# Tuning a minibinder against a Rhodobacterales helix-turn-helix protein

The target was a helix-turn-helix protein from Rhodobacterales.

Target sequence: MASFDFKLFRENLLSHMKAKGLKPAQLSKMAGLNPRAVKDIEEERIKNPRIQTVLALEAAMELPFGKLLGKSIDEIDSELLSLLGELDEATQKQLLMTLQSLSSNRTHSL

Starting binder sequence: SESARNARRAVEILADPSLSEAEKNRKALEILDRDDNAALMFEVYYGQQSIVAEGGEEGRREALRLLREFKEKQQ

The predicted pose of the binder on its target:
């Protein structure tokens, strides 16, 4: 993710996991992820997980959205979301392709 | 666009006060796991929100600049 604070995410993940008495492989399984997903985050082998991974970990630990990211849902800017939605389908696809290219470069660099 | 609607629906679910926090995350994940383009749109939206929160006025100018670029392209 752009603007992702990996250190904060990792610290929050490990803290909540420890508080619930969960091991890395156990949490990965509960979240429907590959067996090493959480361990790879702990070892800093993965520093920019996909948003689906973050949501899955939050869901598995029954945390509110954004808890692992240090953010709350009240920070959703509906005006910005509305403006993004004004793009037609072709432009939205181009935006997605541009952003997927940027995300792939970040993922590749990690 | 279907992916745009799915991304908006995921945001609406996360803001729905009638749902428990566990229900919010599960329902949003169900949408985003099935639609990678919607998940990317959601990720971009959330990343821009983080930039706005961290960058203040400059961050918001950058978000608006990107939107204007893409809107001009669809003309």

Every structure and binding outcome here was computed, and none was measured.

## Around target Ile51 and the leucine-rich helices

Step 1. With E43F/F70M included, the binder was predicted to fall far behind the starting design, the first incumbent. Binder Glu43 had rested against target Ile51, and binder Phe70 against target Thr91, Gln94, Leu95 and Thr98. The variant could not be placed reliably, so no new contacts could explain the loss.

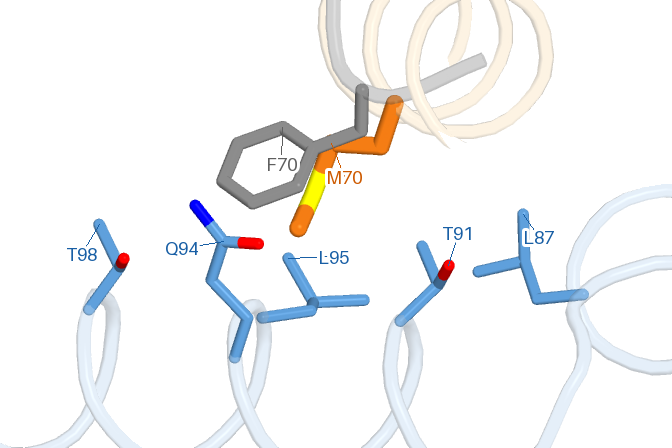
F70M near target Thr91, Leu95 and Thr98, with the old side chain gray, the new one orange and target residues blue. In every panel, a dashed line is a polar contact in that particular model; a bond that most other predictions lack is treated as absent in the text.

Step 2. The takeaway for E43Y/R60K/L67K was that predicted binding deteriorated. Again the pose was uncertain. Besides replacing binder Glu43, the substitutions shortened the salt-bridge partner of target Asp77 and Glu79 and put a charge where binder Leu67 had met target Leu80, Leu83 and Leu84, probably an unfavorable setting for lysine.

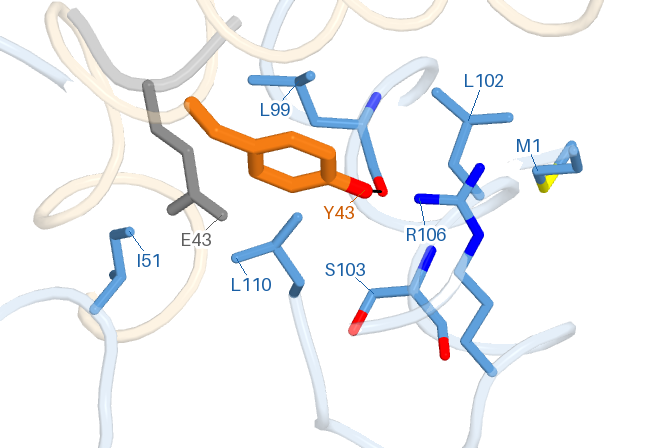
E43Y with target Met1, Ile51 and Leu99.

Step 3. N37M/V44I was expected to strengthen the complex greatly, and became the incumbent. On binder helix 3, Met37 kept asparagine's contact with target Leu96 and added Lys93. Binder Val44 had leaned on target Leu99, whereas isoleucine brushed target Met1, Leu80, Leu84, Leu96 and Leu99. Extra nonpolar surface plausibly suited these leucines, though neither substitution was tested alone.

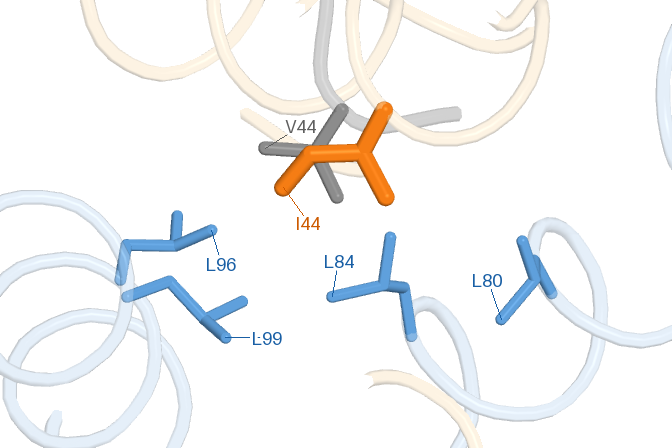
V44I among target Leu80, Leu84, Leu96 and Leu99.

Step 4. Introducing M37N/A63V sharply decreased predicted affinity. The restored binder Asn37 met target Glu89 instead of Lys93 and Leu96, while Val63 on binder helix 4 firmed up a faint contact with target Leu80. This fitted a preference for a long side chain at position 37, but the valine might also have hurt.

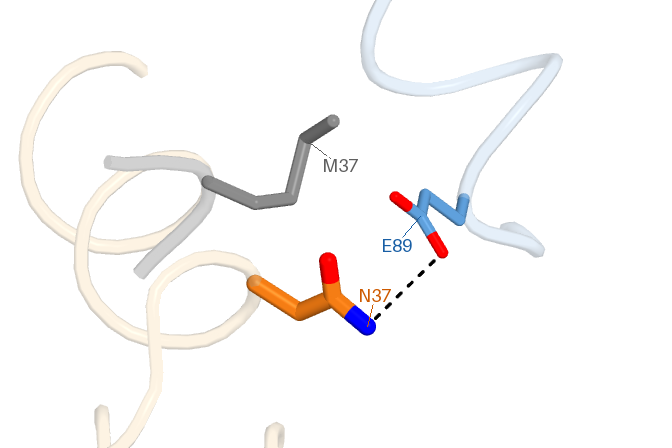
M37N beside target Glu89, with the old binder superimposed on the new pose.

## Target Phe65, Leu99 and the surface between

Step 5. Carrying L14A/E54K, the binder was predicted to underperform the incumbent badly. Ala14 on binder helix 1 still reached target Phe65 and Ile73, as leucine had, and binder position 54 had no steady partner before or after. Alanine probably covered the hydrophobic patch less fully, although the charge reversal could have contributed.

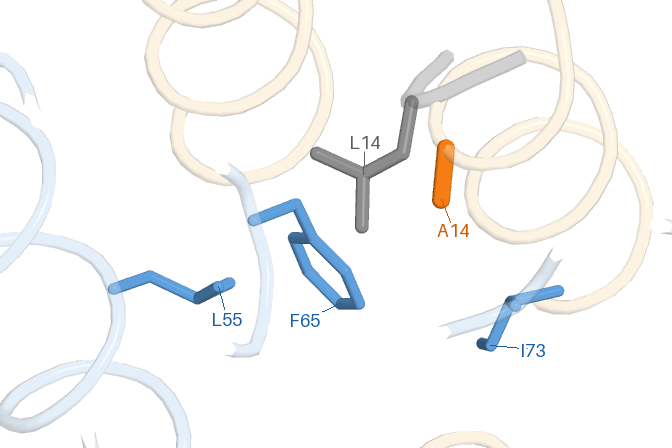
L14A facing target Leu55, Phe65 and Ile73.

Step 6. For A7V/E21D/Q48M, the verdict was improved predicted binding, and all three were carried forward. Binder Gln48 had touched target Phe4 and Ile51 and hydrogen-bonded to the backbone of target Pro49; methionine instead lay against target Leu99, a plausible hydrophobic match. Binder Val7 newly grazed target Leu81, and binder Asp21 retained the contact with target Pro64. The credit could not be divided.

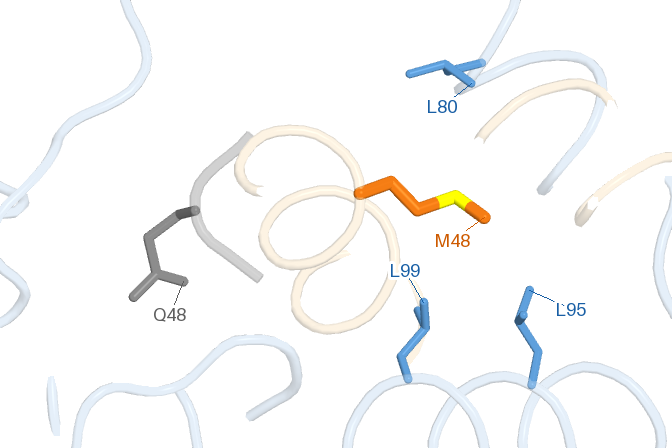
Q48M near target Leu80, Leu95 and Leu99, with the old binder superimposed on the new pose.

Step 7. L32R/D36R/I51S was expected to weaken the complex severely. Binder Leu32 had contacted target Ile51 and Gln52, and binder Asp36 had bonded to target Arg50 and Gln52. In a shifted pose, binder Arg32 only skimmed target Leu55, Ala59 and Phe65, binder Arg36 paired with target Glu89, and binder position 51 remained marginal. Repulsion from target Arg50 may have encouraged the shift.

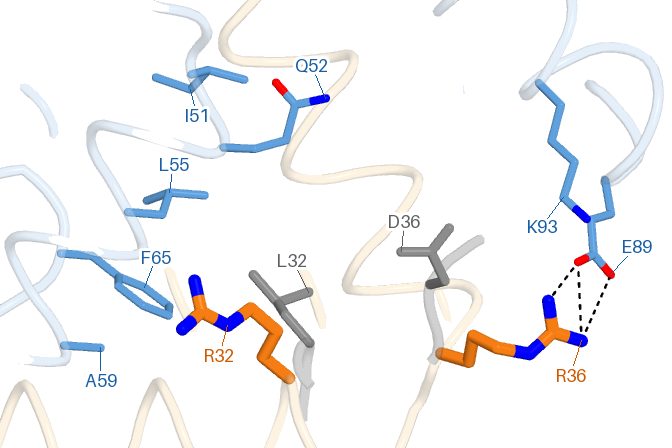
L32R/D36R with target Ile51, Gln52, Leu55 and Glu89.

Step 8. Introducing M37R/L40F/R68Y left predicted affinity about unchanged, so the incumbent stayed. Binder Arg37 kept methionine's current partners, target Glu89 and Gln92, now hydrogen-bonding to the latter. Binder Phe40 extended from target Leu96 to Gln92 and Lys93, while binder Tyr68 traded a salt bridge with target Glu79 for contact with Leu83. Either these positions were tolerant or gains offset losses.

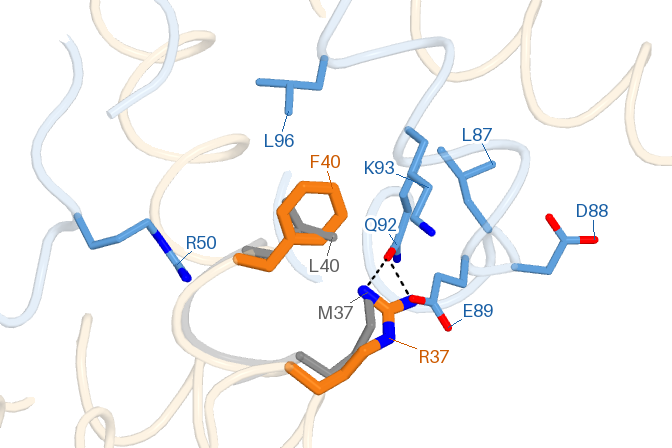
M37R/L40F beside target Glu89, Gln92, Lys93 and Leu96.

Step 9. With L14F/Y46I present, the binder was predicted to trail the incumbent by a wide margin. Binder Phe14 added target Leu55 to its neighbors. Replacing binder Tyr46 with isoleucine gave up target Met1, Leu69 and a hydrogen bond to the backbone of Lys71. Both new side chains touched target Phe65 and Ile73, so their shapes may have fitted that patch poorly.

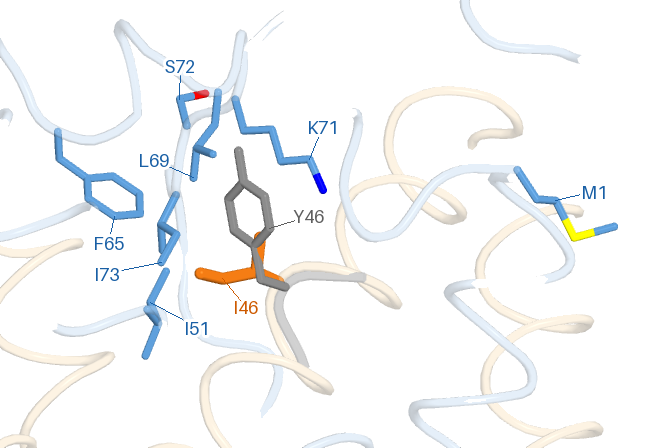
Y46I among target Phe65, Leu69, Lys71 and Ile73.

Step 10. The result for A39D/S50G/A63W was poorer predicted binding. Where alanines had made only glancing contacts, binder Asp39 formed a salt bridge with target Arg50 and binder Trp63 reached target Leu99. Binder Gly50, like serine, scarcely engaged. Meanwhile binder Leu32 lost target Ile51 and its hydrogen bond to Gln52, suggesting that the new contacts came at the expense of the existing fit.

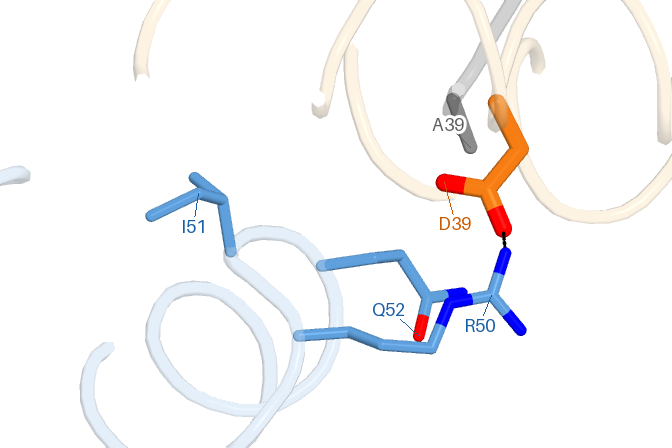
A39D next to target Arg50, Ile51 and Gln52.

## The target's Ile73–Asp77 loop and neighboring helices

Step 11. Y45L/M48W was expected to weaken the complex. Binder Tyr45 had nestled among target Ile73, Asp77, Leu80 and Leu81, hydrogen-bonding to the Asp77 backbone. Leucine, which lacks a hydroxyl, met target Ile76 and Leu84 instead. Binder Trp48 kept target Leu99 and added Leu95. The lost bond or the added bulk could have been responsible.

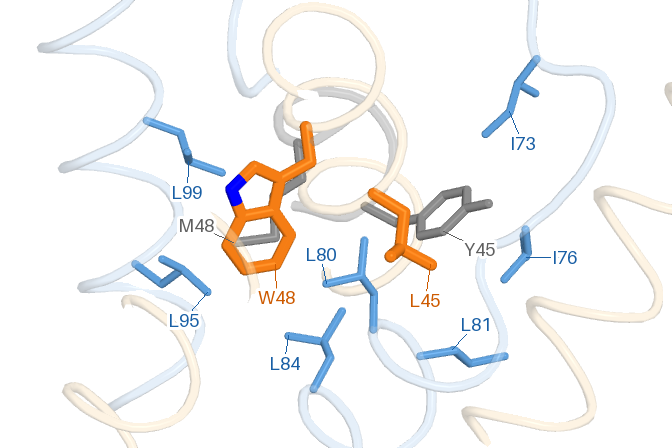
Y45L/M48W with target Ile76, Leu84, Leu95 and Leu99.

Step 12. Introducing A15L/L29P/K71L greatly lowered predicted affinity. Leu29 on binder helix 2 had spanned target Gln52, Leu55 and Ala56; proline kept only Leu55 and, lacking a backbone NH, probably disturbed the helix. Binder Leu71 stayed near target Glu86 but lost lysine's salt bridge, and binder position 15 moved from target Ile76 to Ser78 and Leu81.

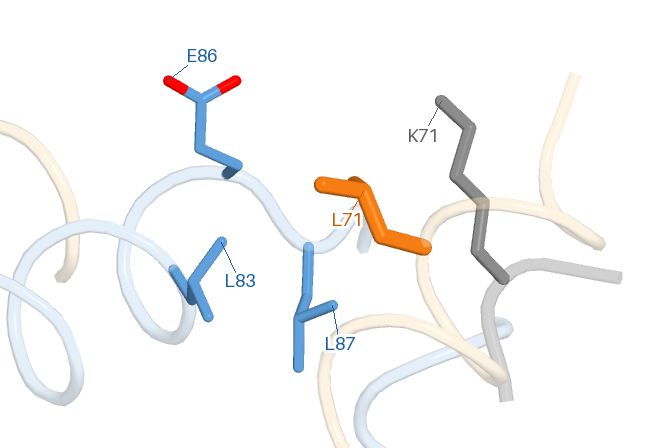
K71L near target Leu83, Glu86 and Leu87.

Step 13. With D36G/R60K included, the binder was predicted to track the incumbent closely, and did not replace it. Binder Lys60 preserved arginine's salt bridges to target Asp77 and Glu79, so either positive side chain seemed adequate. Binder Gly36 gave up the bonds to target Arg50 and Gln52, hinting that those alone mattered little.

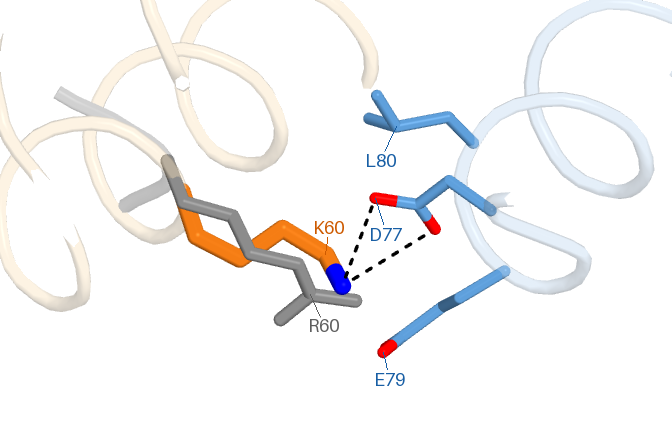
R60K beside target Asp77, Glu79 and Leu80.

Step 14. The takeaway for A15L/L29K/Y46L was that predicted binding improved, giving a new incumbent. Binder Leu15 lay along target Ile73, Asp74, Glu75 and Ile76, where alanine had reached only Ile76. Binder Lys29 retained target Gln52, Leu55 and Ala56, presumably through its long hydrocarbon stem. Binder Leu46 kept target Phe65, Lys71 and Ile73 without tyrosine's hydrogen bond, so losing that bond was unlikely to explain step 9 alone. A15L had made different contacts in step 12, showing how much a substitution could depend on its companions.

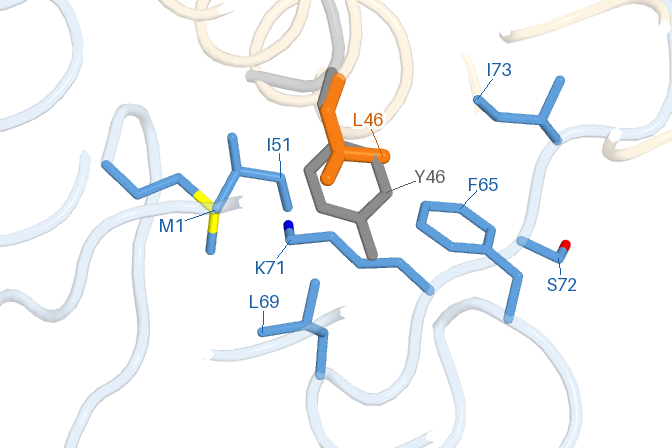
Y46L among target Phe65, Lys71 and Ile73.

## From target Leu81 back to Ile51 and Gln52

Step 15. V7M/L32P was expected to weaken the complex greatly. The pose shifted, with binder position 7 leaving target Leu81 for Gly85 and Gln92. Binder Leu32 had touched target Gln52, but proline found no steady partner. Distortion of binder helix 2 was a plausible cause, though the longer methionine may have shared the blame.

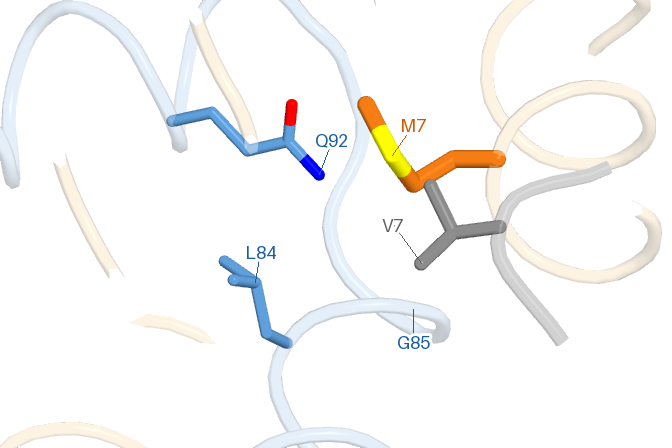
V7M near target Leu84, Gly85 and Gln92, with the old binder superimposed on the new pose.

Step 16. Introducing L14F/K29I/L67I cut predicted affinity steeply. Binder Phe14 added target Ile73, and binder Ile67 kept the same target leucines, but binder Ile29 lost target Gln52 and Ala56. Isoleucine branches close to the backbone and may have been unable to lie as leucine and lysine had at position 29.

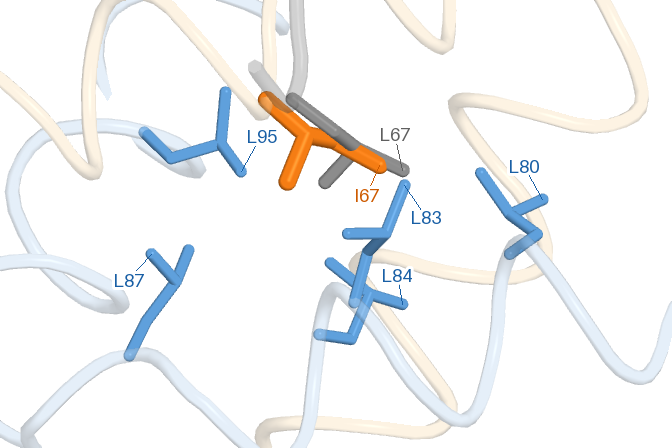
L67I against target Leu80, Leu83 and Leu84.

Step 17. Bearing V11Y/K29F/A39W, the binder was predicted to fall far short of the incumbent. Binder Tyr11 exchanged target Ile73 for Phe65, and binder Phe29 held only target Leu55. Binder Trp39 pressed against target Ile51, Gln52 and Leu55, where alanine had made little contact. Together, the aromatic rings probably crowded this surface.

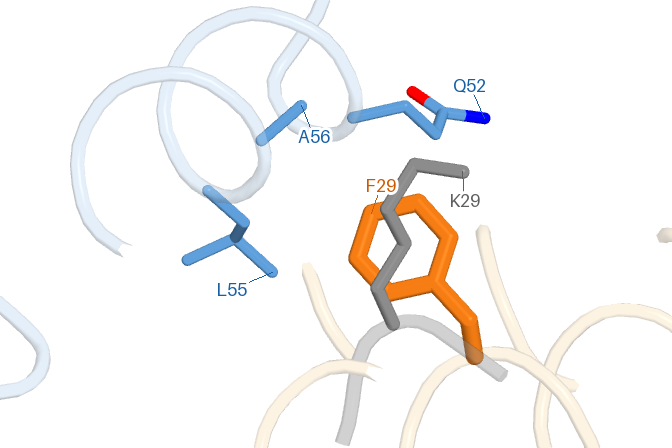
K29F facing target Gln52, Leu55 and Ala56.

Step 18. For V7M/E43F/M48F, the upshot was weaker predicted binding. Binder Met7 added target Leu84, and binder Phe48 added target Leu95. However, binder Glu43 had hydrogen-bonded to the backbone of target Ile51, and phenylalanine turned instead to target Phe4 and Leu96. The added nonpolar contact may not have repaid that loss.

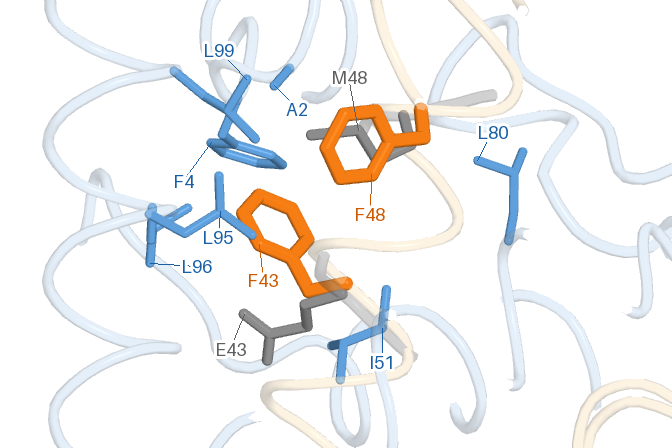
E43F/M48F with target Phe4, Ile51, Leu95, Leu96 and Leu99.

Step 19. V11L/F42W/E43Y was expected to leave the complex much weaker. Binder Leu11 kept valine's partners, target Ile73 and Ile76, while binder Trp42 held target Ile51 and Phe65 but lost Ile73. Binder Tyr43 hydrogen-bonded to the target backbone at Pro49 instead of Ile51. Every design with an aromatic at position 43 had fared worse, suggesting a preference for glutamate, though each carried other substitutions.

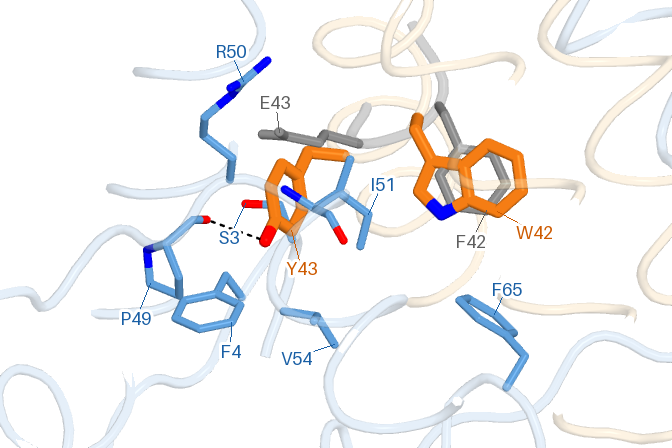
F42W/E43Y around target Pro49, Arg50, Ile51 and Phe65.

## The whole interface

The best design came from step 14. It carried A7V/A15L/E21D/L29K/N37M/V44I/Y46L/Q48M and was predicted to bind far better than the start, with a confidently modelled interface.

Final binder sequence: SESARNVRRAVEILLDPSLSDAEKNRKAKEILDRDDMAALMFEIYLGMQSIVAEGGEEGRREALRLLREFKEKQQ

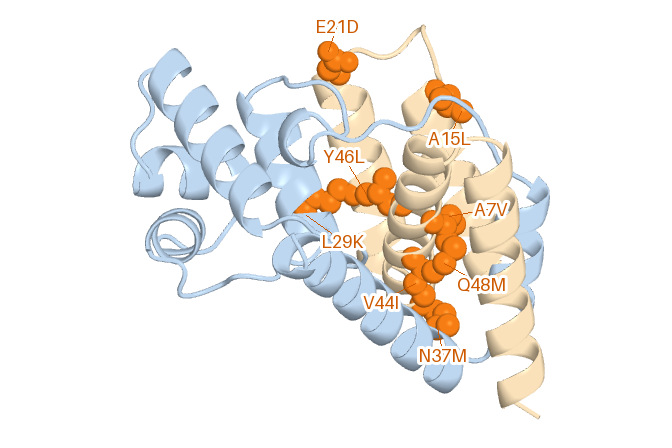
The final complex, with the target pale blue, the binder pale orange and side chains changed from the start as orange spheres.

The predictions favored hydrophobic side chains of well-matched size on two target surfaces. Binder Val11, Leu14, Leu15, Phe42 and Leu46 covered the patch around target Phe65, Ile73 and Ile76, while binder Val7, Ile44, Met48, Leu67 and Phe70 met the target's leucine-rich helices. Leucine or lysine suited binder position 29, and methionine or arginine suited position 37.

The favored designs also kept polar anchors: binder Glu43 and Tyr45 bonding to the target backbone, a positive residue at binder position 60 facing target Asp77 and Glu79, and binder Lys71 facing target Glu86.

The predictions disfavored proline in binder helix 2, arginines at positions 32 and 36 together, alanine or phenylalanine at 14, larger residues at 39 and 63, and aromatics at 29, 43 and 48. Because substitutions always came in groups, each preference remained an inference, but the modelled gains favored modest aliphatic changes over added aromatic bulk.